The target is a DUF4261 domain-containing protein from Alphaproteobacteria.

Target sequence: MSAHSDDPARPEPADDLLILVPRGSRPTAAAITQVARNAPWLDHAGPELGGTAGGTIALQRAGLGFDLAGLAPGVPLPVPHPLCACELPDDFAPASIAAVSLRLGPHIEAGRGNLAILREWFALAAALADSLGASGIVWTPAGLALGPALLARNLQAWAARGELPVTLLASFNPTLDGAVQSSGLAFFTGQEFRIEPQLVGGTQQVDTLARLLFRHLVYAGPQSETGHLSTPDGHPLRIEPAAEGRTIRVWPG

Starting minibinder sequence: MTKKEKQLIVDLVIEELIKIAKKGNREERKFIFVLFQLVIGEYKGEEIPDDKKFILSKDEVKVGGKTLKLNSEFKKLIKLLKEFQKIFDQ

Structure prediction before any mutation:
């Protein structure tokens, strides 16, 4: 008996990077193969899979395999809603774009939490987006739509310093009752955190706190028992997993 | 060895394989692709046939008839693969 999601009205979302291309410019498998011939960042593009209903092509980079899906001439992939948009071009128009999906290949999917694999995944998506004239990419675990300049800057910083790029991986969303809810942590741990209103109201820079919590929890892993930590400023926090195991409530001390 | 300590070794192997693949030629990258399959599969407990496991010697790593020559630039990888084998290969 599986303890996984039992919500049939909400299909299991794909954990992928969507590349947002102009609707009339969706690549074919042949176009991707041609890109691979002249791209030092792409080692190999395999034969198209999936036939005419929605082509998929295997890609290799840095010894890692990936699947690129949603190729022309098949049906375009849907772009999820809602999205948190970060530095998308001024002329971005949802009706004029289509998505292709970049996923980790099956031989490395089990390594999805590894930060070096994740960096190469984002780097490949960014390089493809540039080659295809894309408006940006979507990191679906967090519902983030990321513009090209933001990607380039954060990928460069990631490569140079090796720090977890929270800006690319998470969003932090105010709730109607005054909390701040994370999105994107579940990719790593199966949980999201909620900064409770009592803590939000007492914190001048809530985004800074949310980013600190995200980094901590990615490295600490899933939380099953109430824990405590202090901010660099010395403010005590209580990290309280909810009974259902998917939510972490964060309170003052 | 804890699950978290095993994960650290796997993470270090993965990072080093990526570094080598980025500096390497096409044949080295093809070899690293196969080695990724083995490392990640072994970590997740997949049964890997004996003839598809990697064999580590003083100056090379072999997988399925392909060979990666080991030199001073691969010293860290050699150490990590030896540690990996101690933990995961029986």

All structures and outcomes here were computed, and none was confirmed by experiment.

Trial 1 changed R to T at position 29, in the binder's second helix, and predicted binding was essentially unaltered. R29 had formed a salt bridge with target D43, whereas the short, neutral T29 only rested against it. Binder R26 gained a hydrogen bond to the D43 backbone, which may have compensated. The starting design remained the running best.

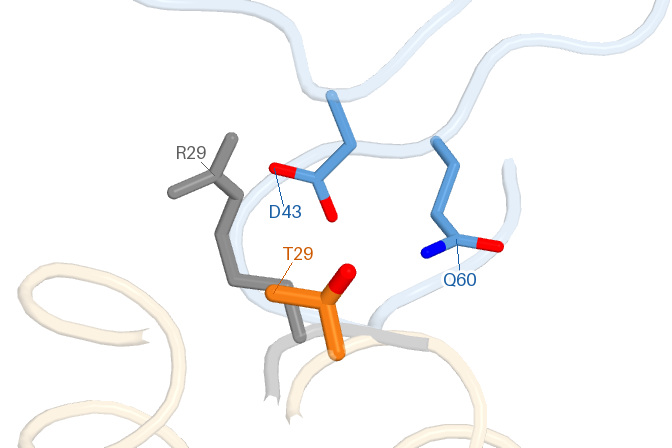
R to T at position 29 near target D43 and Q60, with the old side chain gray, the new one orange and target residues blue. The close-ups each come from a single predicted structure, whose polar contacts are dashed; some don't hold up in repeat predictions, and the text doesn't count them.

Trial 2 evaluated I to L at position 40, also in helix 2, which helped predicted binding. I40 had touched target I108 and A110, while L40 kept only I108, and binder K22 settled against target E120. These contacts do not clearly explain the gain, though leucine generally suits a helix better than β-branched isoleucine. This became the running best.

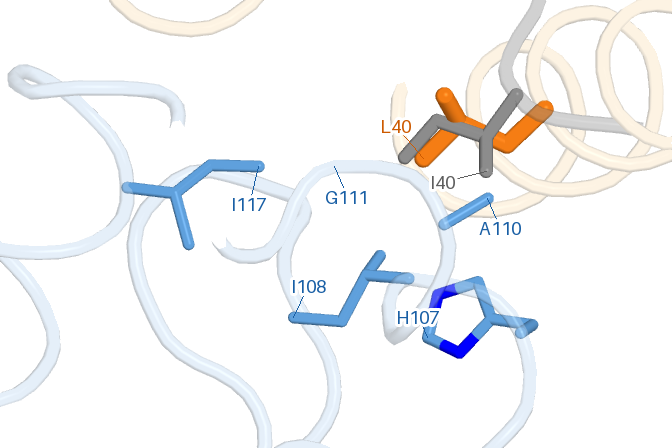
I to L at position 40, with target H107, I108, A110, G111 and I117.

Trial 3 combined E to Q at position 15, R to K at 26, F to I at 33 and Q to L at 37, and was predicted to fall far behind the running best. Binder F33 had spread across target Q60, G63, L64 and H107, but I33 reached only G63. L37 still met target H107, and positions 15 and 26 had little contact to lose. Losing the broad ring was a plausible cause, though not an isolated one.

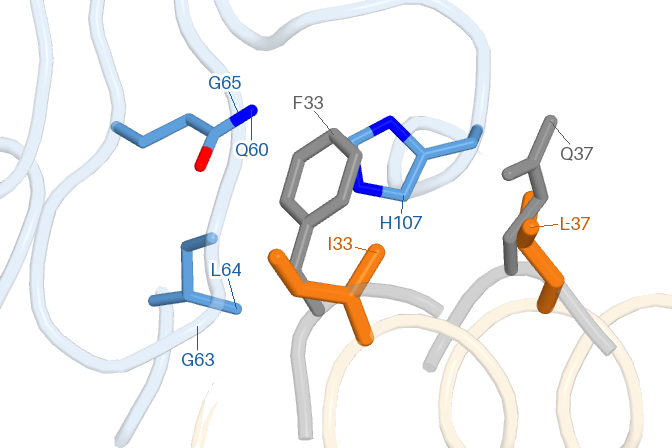
F to I at position 33 and Q to L at 37, with target Q60, G63, L64, G65 and H107.

In trial 4, the variant with R to F at position 29 was modelled as a far weaker binder than the running best. It could not be placed reliably on the target. A rigid, hydrophobic ring was probably a poor partner for the charged target D43.

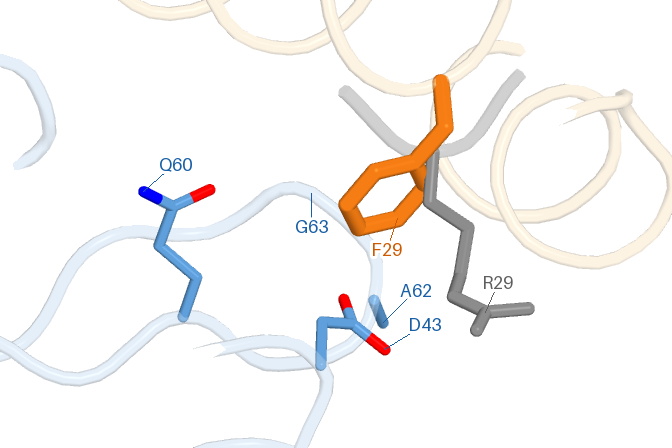
R to F at position 29, with target D43, Q60, A62 and G63.

For trial 5, R to H at position 29, the computed result was weaker binding. H29 touched target D43 without a salt bridge, and binder F33 slipped off target G63 and L64. Since threonine had been tolerated without the bridge, the ring's shape may have mattered as well as the lost charge.

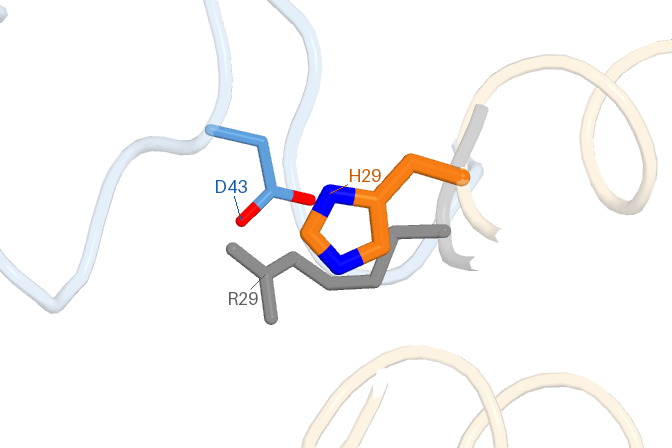
R to H at position 29, with target D43.

Trial 6 tested R to K at position 26, L to I at 40, N to K at 71 and F to V at 74, which together hurt predicted binding. I40 regained target A110, but binder I18 lost target I117 and binder K22 fitted less closely against target E120. K26 and positions 71 and 74 made no lasting target contact. The result agreed with the earlier preference for L40, although the other mutations could have contributed.

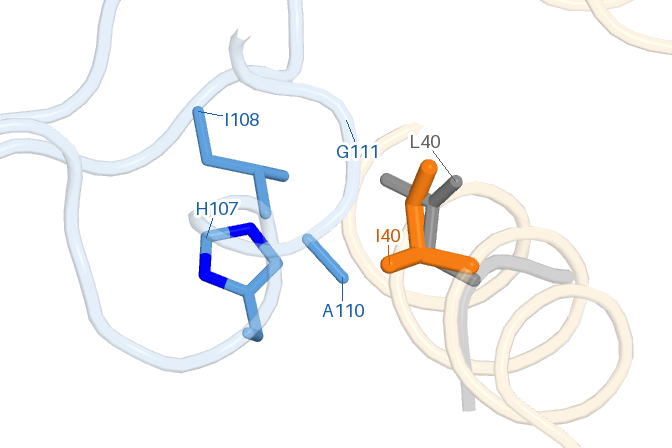
L to I at position 40, with target H107, I108, A110 and G111.

Trial 7 paired I to D at position 14 with F to V at 36, a large predicted regression. No dependable bound arrangement emerged. Binder I14, in helix 1, had lain against target N114 and I117, and F36, in helix 2, had covered target G63 and L64. Either a charge at a hydrophobic contact or the loss of the ring could have undone the fit.

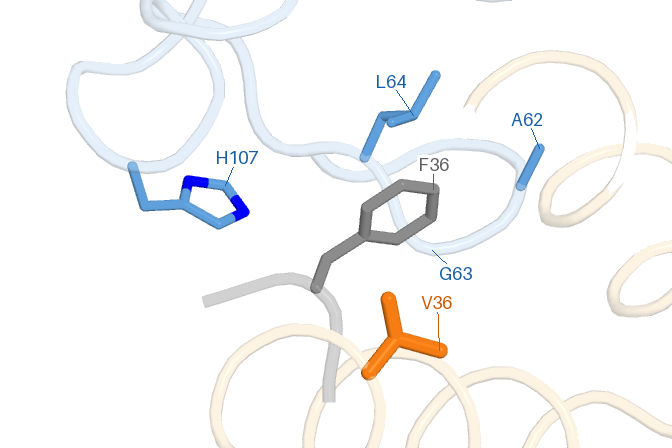
F to V at position 36, laid onto the earlier design's pose, with target A62, G63, L64 and H107.

The trial 8 variant, with D to N at position 11, A to G at 21, F to H at 33 and Q to I at 37, was about level with the running best in predicted binding. N11 kept the hydrogen bond to target N114, I37 stayed against target H107, and G21 only grazed target A62. H33 gave up target L64 and H107 but hydrogen-bonded to Q60 and the G63 backbone, perhaps an even trade. Nothing was carried forward.

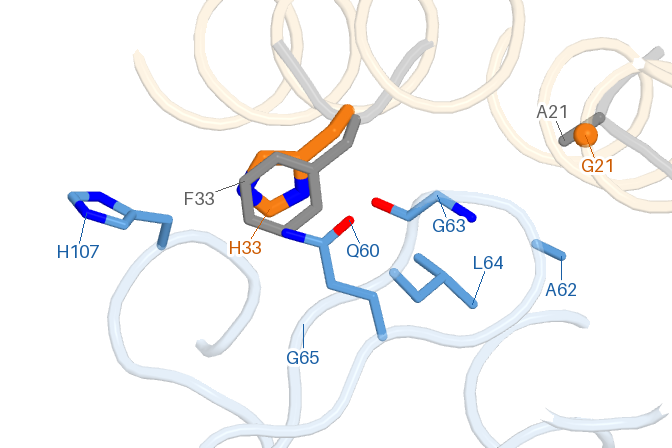
F to H at position 33 and A to G at 21, with target Q60, A62, G63, L64, G65 and H107.

Trial 9 changed I to M at position 18 and R to K at 29, and computed binding weakened. M18 touched the same target residues as before, L64, A116, I117 and E120, and K29 preserved the salt bridge to target D43. Binder F33 lost target G63, but otherwise the contacts offered little explanation.

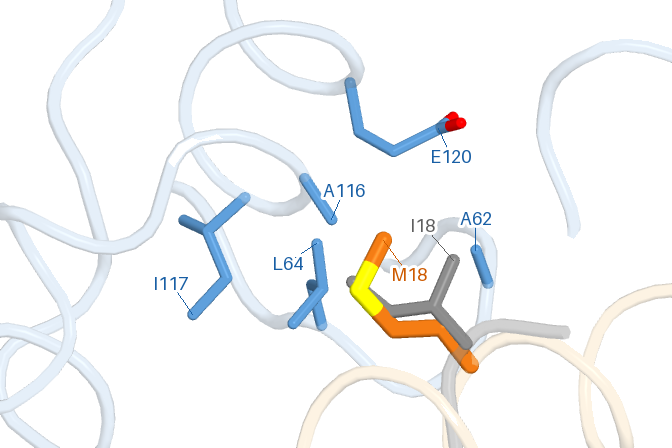
I to M at position 18, with target A62, L64, A116, I117 and E120.

Trial 10 evaluated E to S at position 15, in helix 1, which made no real difference to predicted binding and was not kept. Both side chains merely brushed target N114 and A116, so the glutamate was probably contributing little in this design.

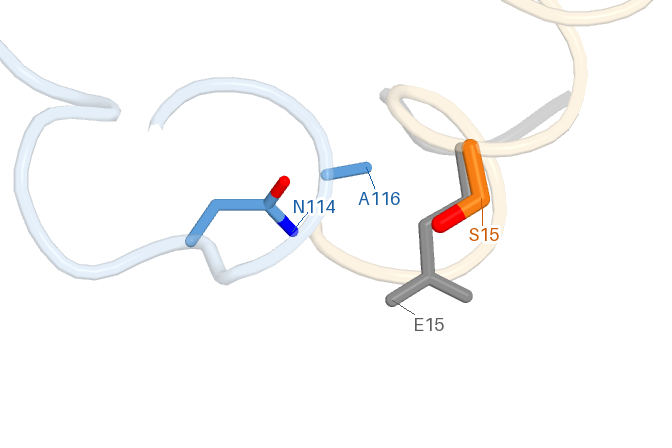
E to S at position 15, with target N114 and A116.

Trial 11, K to Q at position 22 with R to Y at 29, was a steep predicted step down from the running best. The binder's placement became uncertain. The mutations removed the charges behind the salt bridges to target E120 and D43, respectively. Y29 echoed the other rings tried there, but its effect could not be separated from that of Q22.

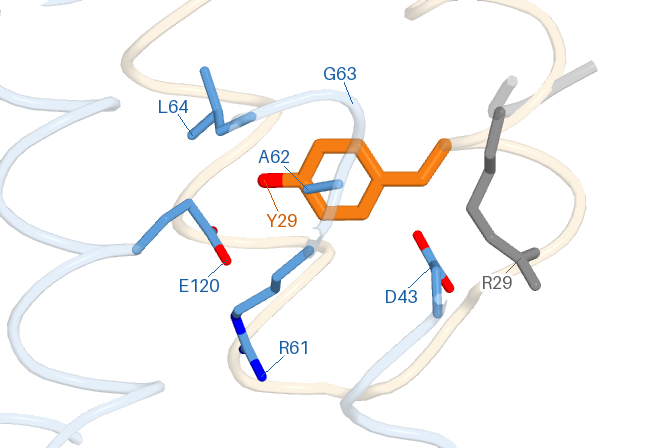
R to Y at position 29, laid onto the earlier design's pose, with target D43, R61, A62, G63, L64 and E120.

The trial 12 variant, with D to N at position 11 and F to Y at 36, was a stronger predicted binder than the running best and replaced it. Y36 still covered target G63 and L64 and added a hydrogen bond to the backbone of target A62, a natural partner for its hydroxyl. N11 retained its bond to target N114. Binder E15 gained a salt bridge to target R119, while binder I18, K22 and F33 lost some packing. The hydroxyl was a likely contributor, but was not tested alone.

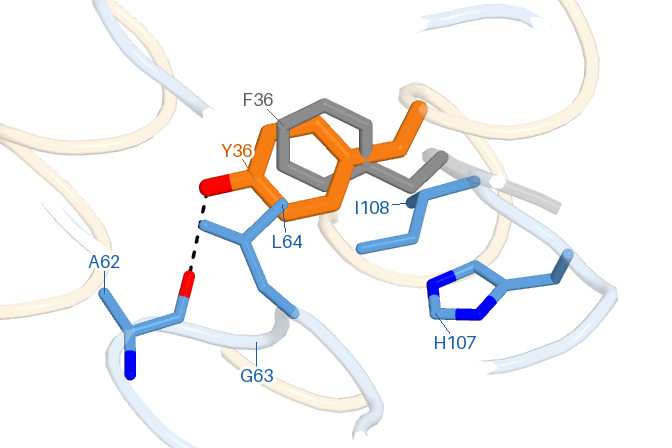
F to Y at position 36, with target A62, G63, L64, H107 and I108.

For trial 13, F to H at position 33, computed binding stayed about the same, and the mutation was not kept. F33 had rested on target Q60 and H107. H33 kept H107 and exchanged Q60 for G63, hydrogen-bonding to its backbone. This part of the target seemed to accept either a hydrophobic or a polar ring.

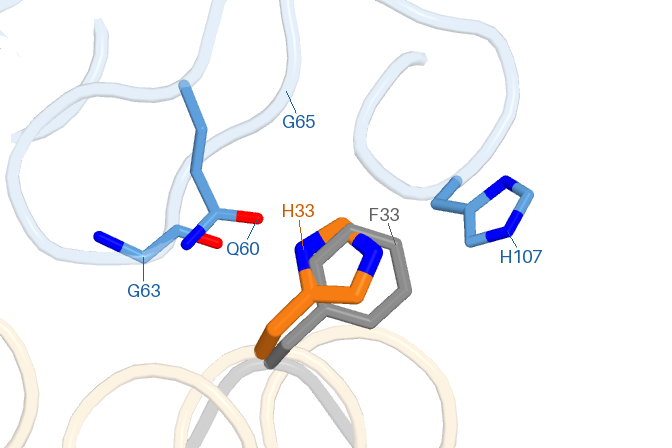
F to H at position 33, with target Q60, G63, G65 and H107.

Trial 14 tested E to D at position 15, K to L at 22, F to H at 33 and Q to I at 37, which together improved predicted binding. K22 had bridged to target E120 but also sat near the like-charged target R61. L22 lay against target A62 and E120, plausibly shedding that repulsion along with the bridge. D15 traded the salt bridge to target R119 for a hydrogen bond to N114, H33 bonded to the target's G63 backbone, and I37 met target H107. Binder I18 also regained target I117. No single mutation could be credited, and all four entered the running best.

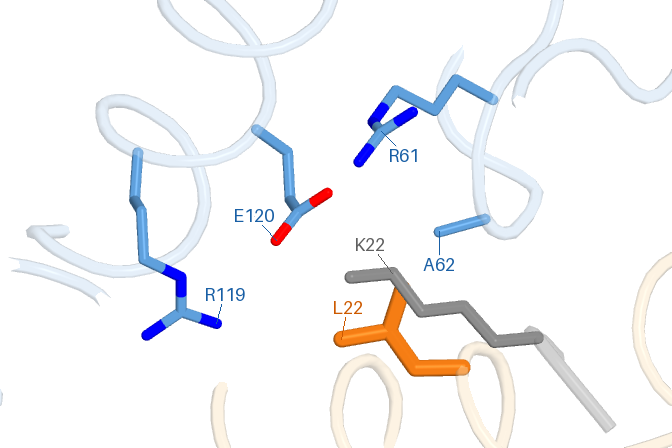
K to L at position 22, with target R61, A62, R119 and E120.

Trial 15 brought L to V at position 22, Y to F at 36, I to L at 37 and L to S at 40, and a large predicted setback. V22 scarcely reached target E120, and F36 could not bond to the target's A62 backbone. L37 added target L49, but the small, polar S40 left target I108, A110 and G111 for H107. The whole binder shifted, and its N11 and I14 lost target N114. Shrinking the hydrophobic side chains may have loosened the fit.

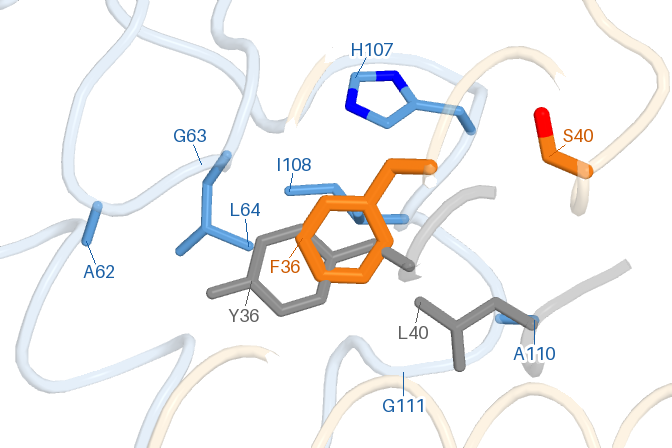
Y to F at position 36 and L to S at 40, with target A62, G63, L64, H107, I108, A110 and G111.

The trial 16 variant, with G to Y at position 41 and I to V at 87, was expected to bind more weakly than the running best. Y41, in helix 2, created a new contact and hydrogen bond with target H107, while position 87, in helix 3, stayed clear of the target. The contacts did not explain the decline.

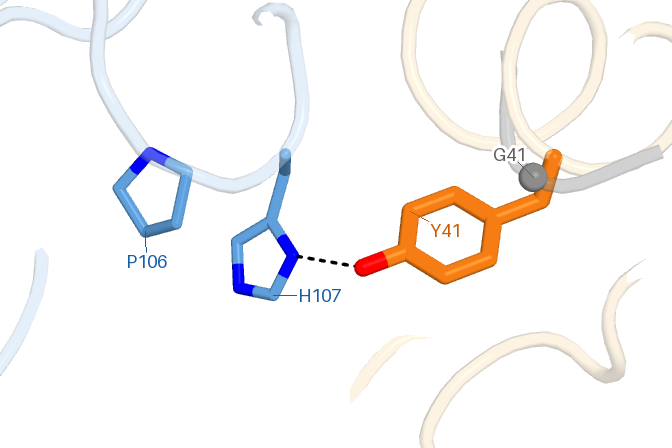
G to Y at position 41, with target P106 and H107.

For trial 17, I to V at position 18 and A to G at 21, computed binding was largely unchanged. V18 kept target A116 and E120 but lost L64 and I117, and G21 had only faint contact with target A62. This stretch of helix 1 apparently tolerated smaller residues, though neither was adopted.

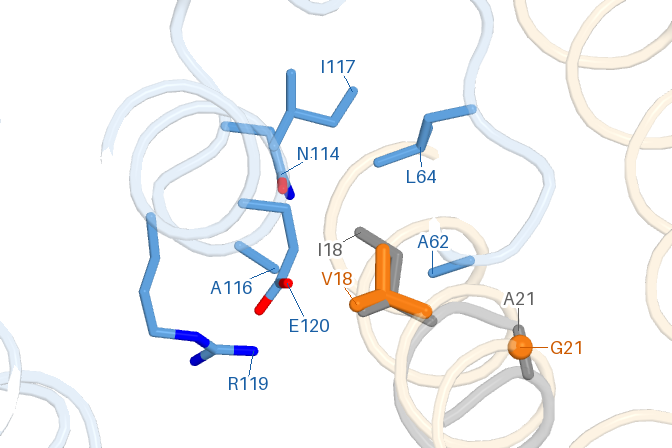
I to V at position 18 and A to G at 21, with target A62, L64, N114, A116, I117, R119 and E120.

The best design overall came from trial 14 and carried N11, D15, L22, H33, Y36, I37 and L40. It was predicted to bind far better than the starting design, with a confidently modelled interface.

Final sequence: MTKKEKQLIVNLVIDELIKIALKGNREERKFIHVLYILVLGEYKGEEIPDDKKFILSKDEVKVGGKTLKLNSEFKKLIKLLKEFQKIFDQ

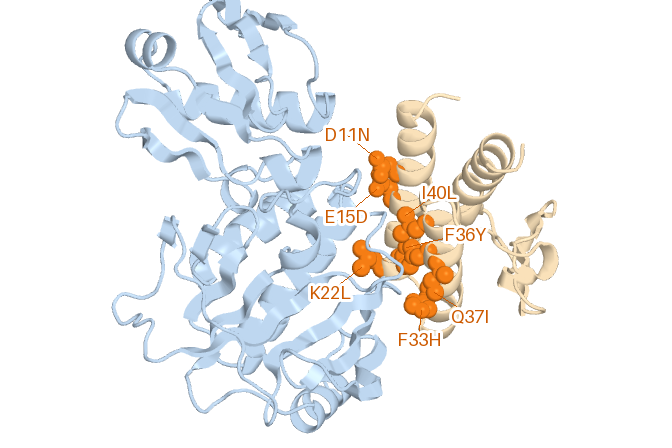
The final complex, with the target pale blue, the binder pale orange and side chains that differ from the start as orange spheres.

The predictions favored a binder that met this target with two helices. On helix 1, that meant hydrogen-bonding side chains at 11 and 15 for target N114, and hydrophobic ones at 14, 18 and 22 against target A62, L64, A116, I117 and E120. On helix 2, it meant R29 beside target D43 (T was tolerated), F or H at 33 near target Q60 and G63, and Y36 covering target G63 and L64 while bonding to the A62 backbone. Further along, I37 lay against target H107, and L was preferred to I at 40, facing target I108.

The clearest thing to avoid was a ring at position 29. The predictions also disfavored D14, M18, I33, V36, S40 and Y41, although each appeared only alongside other mutations and none could be blamed alone.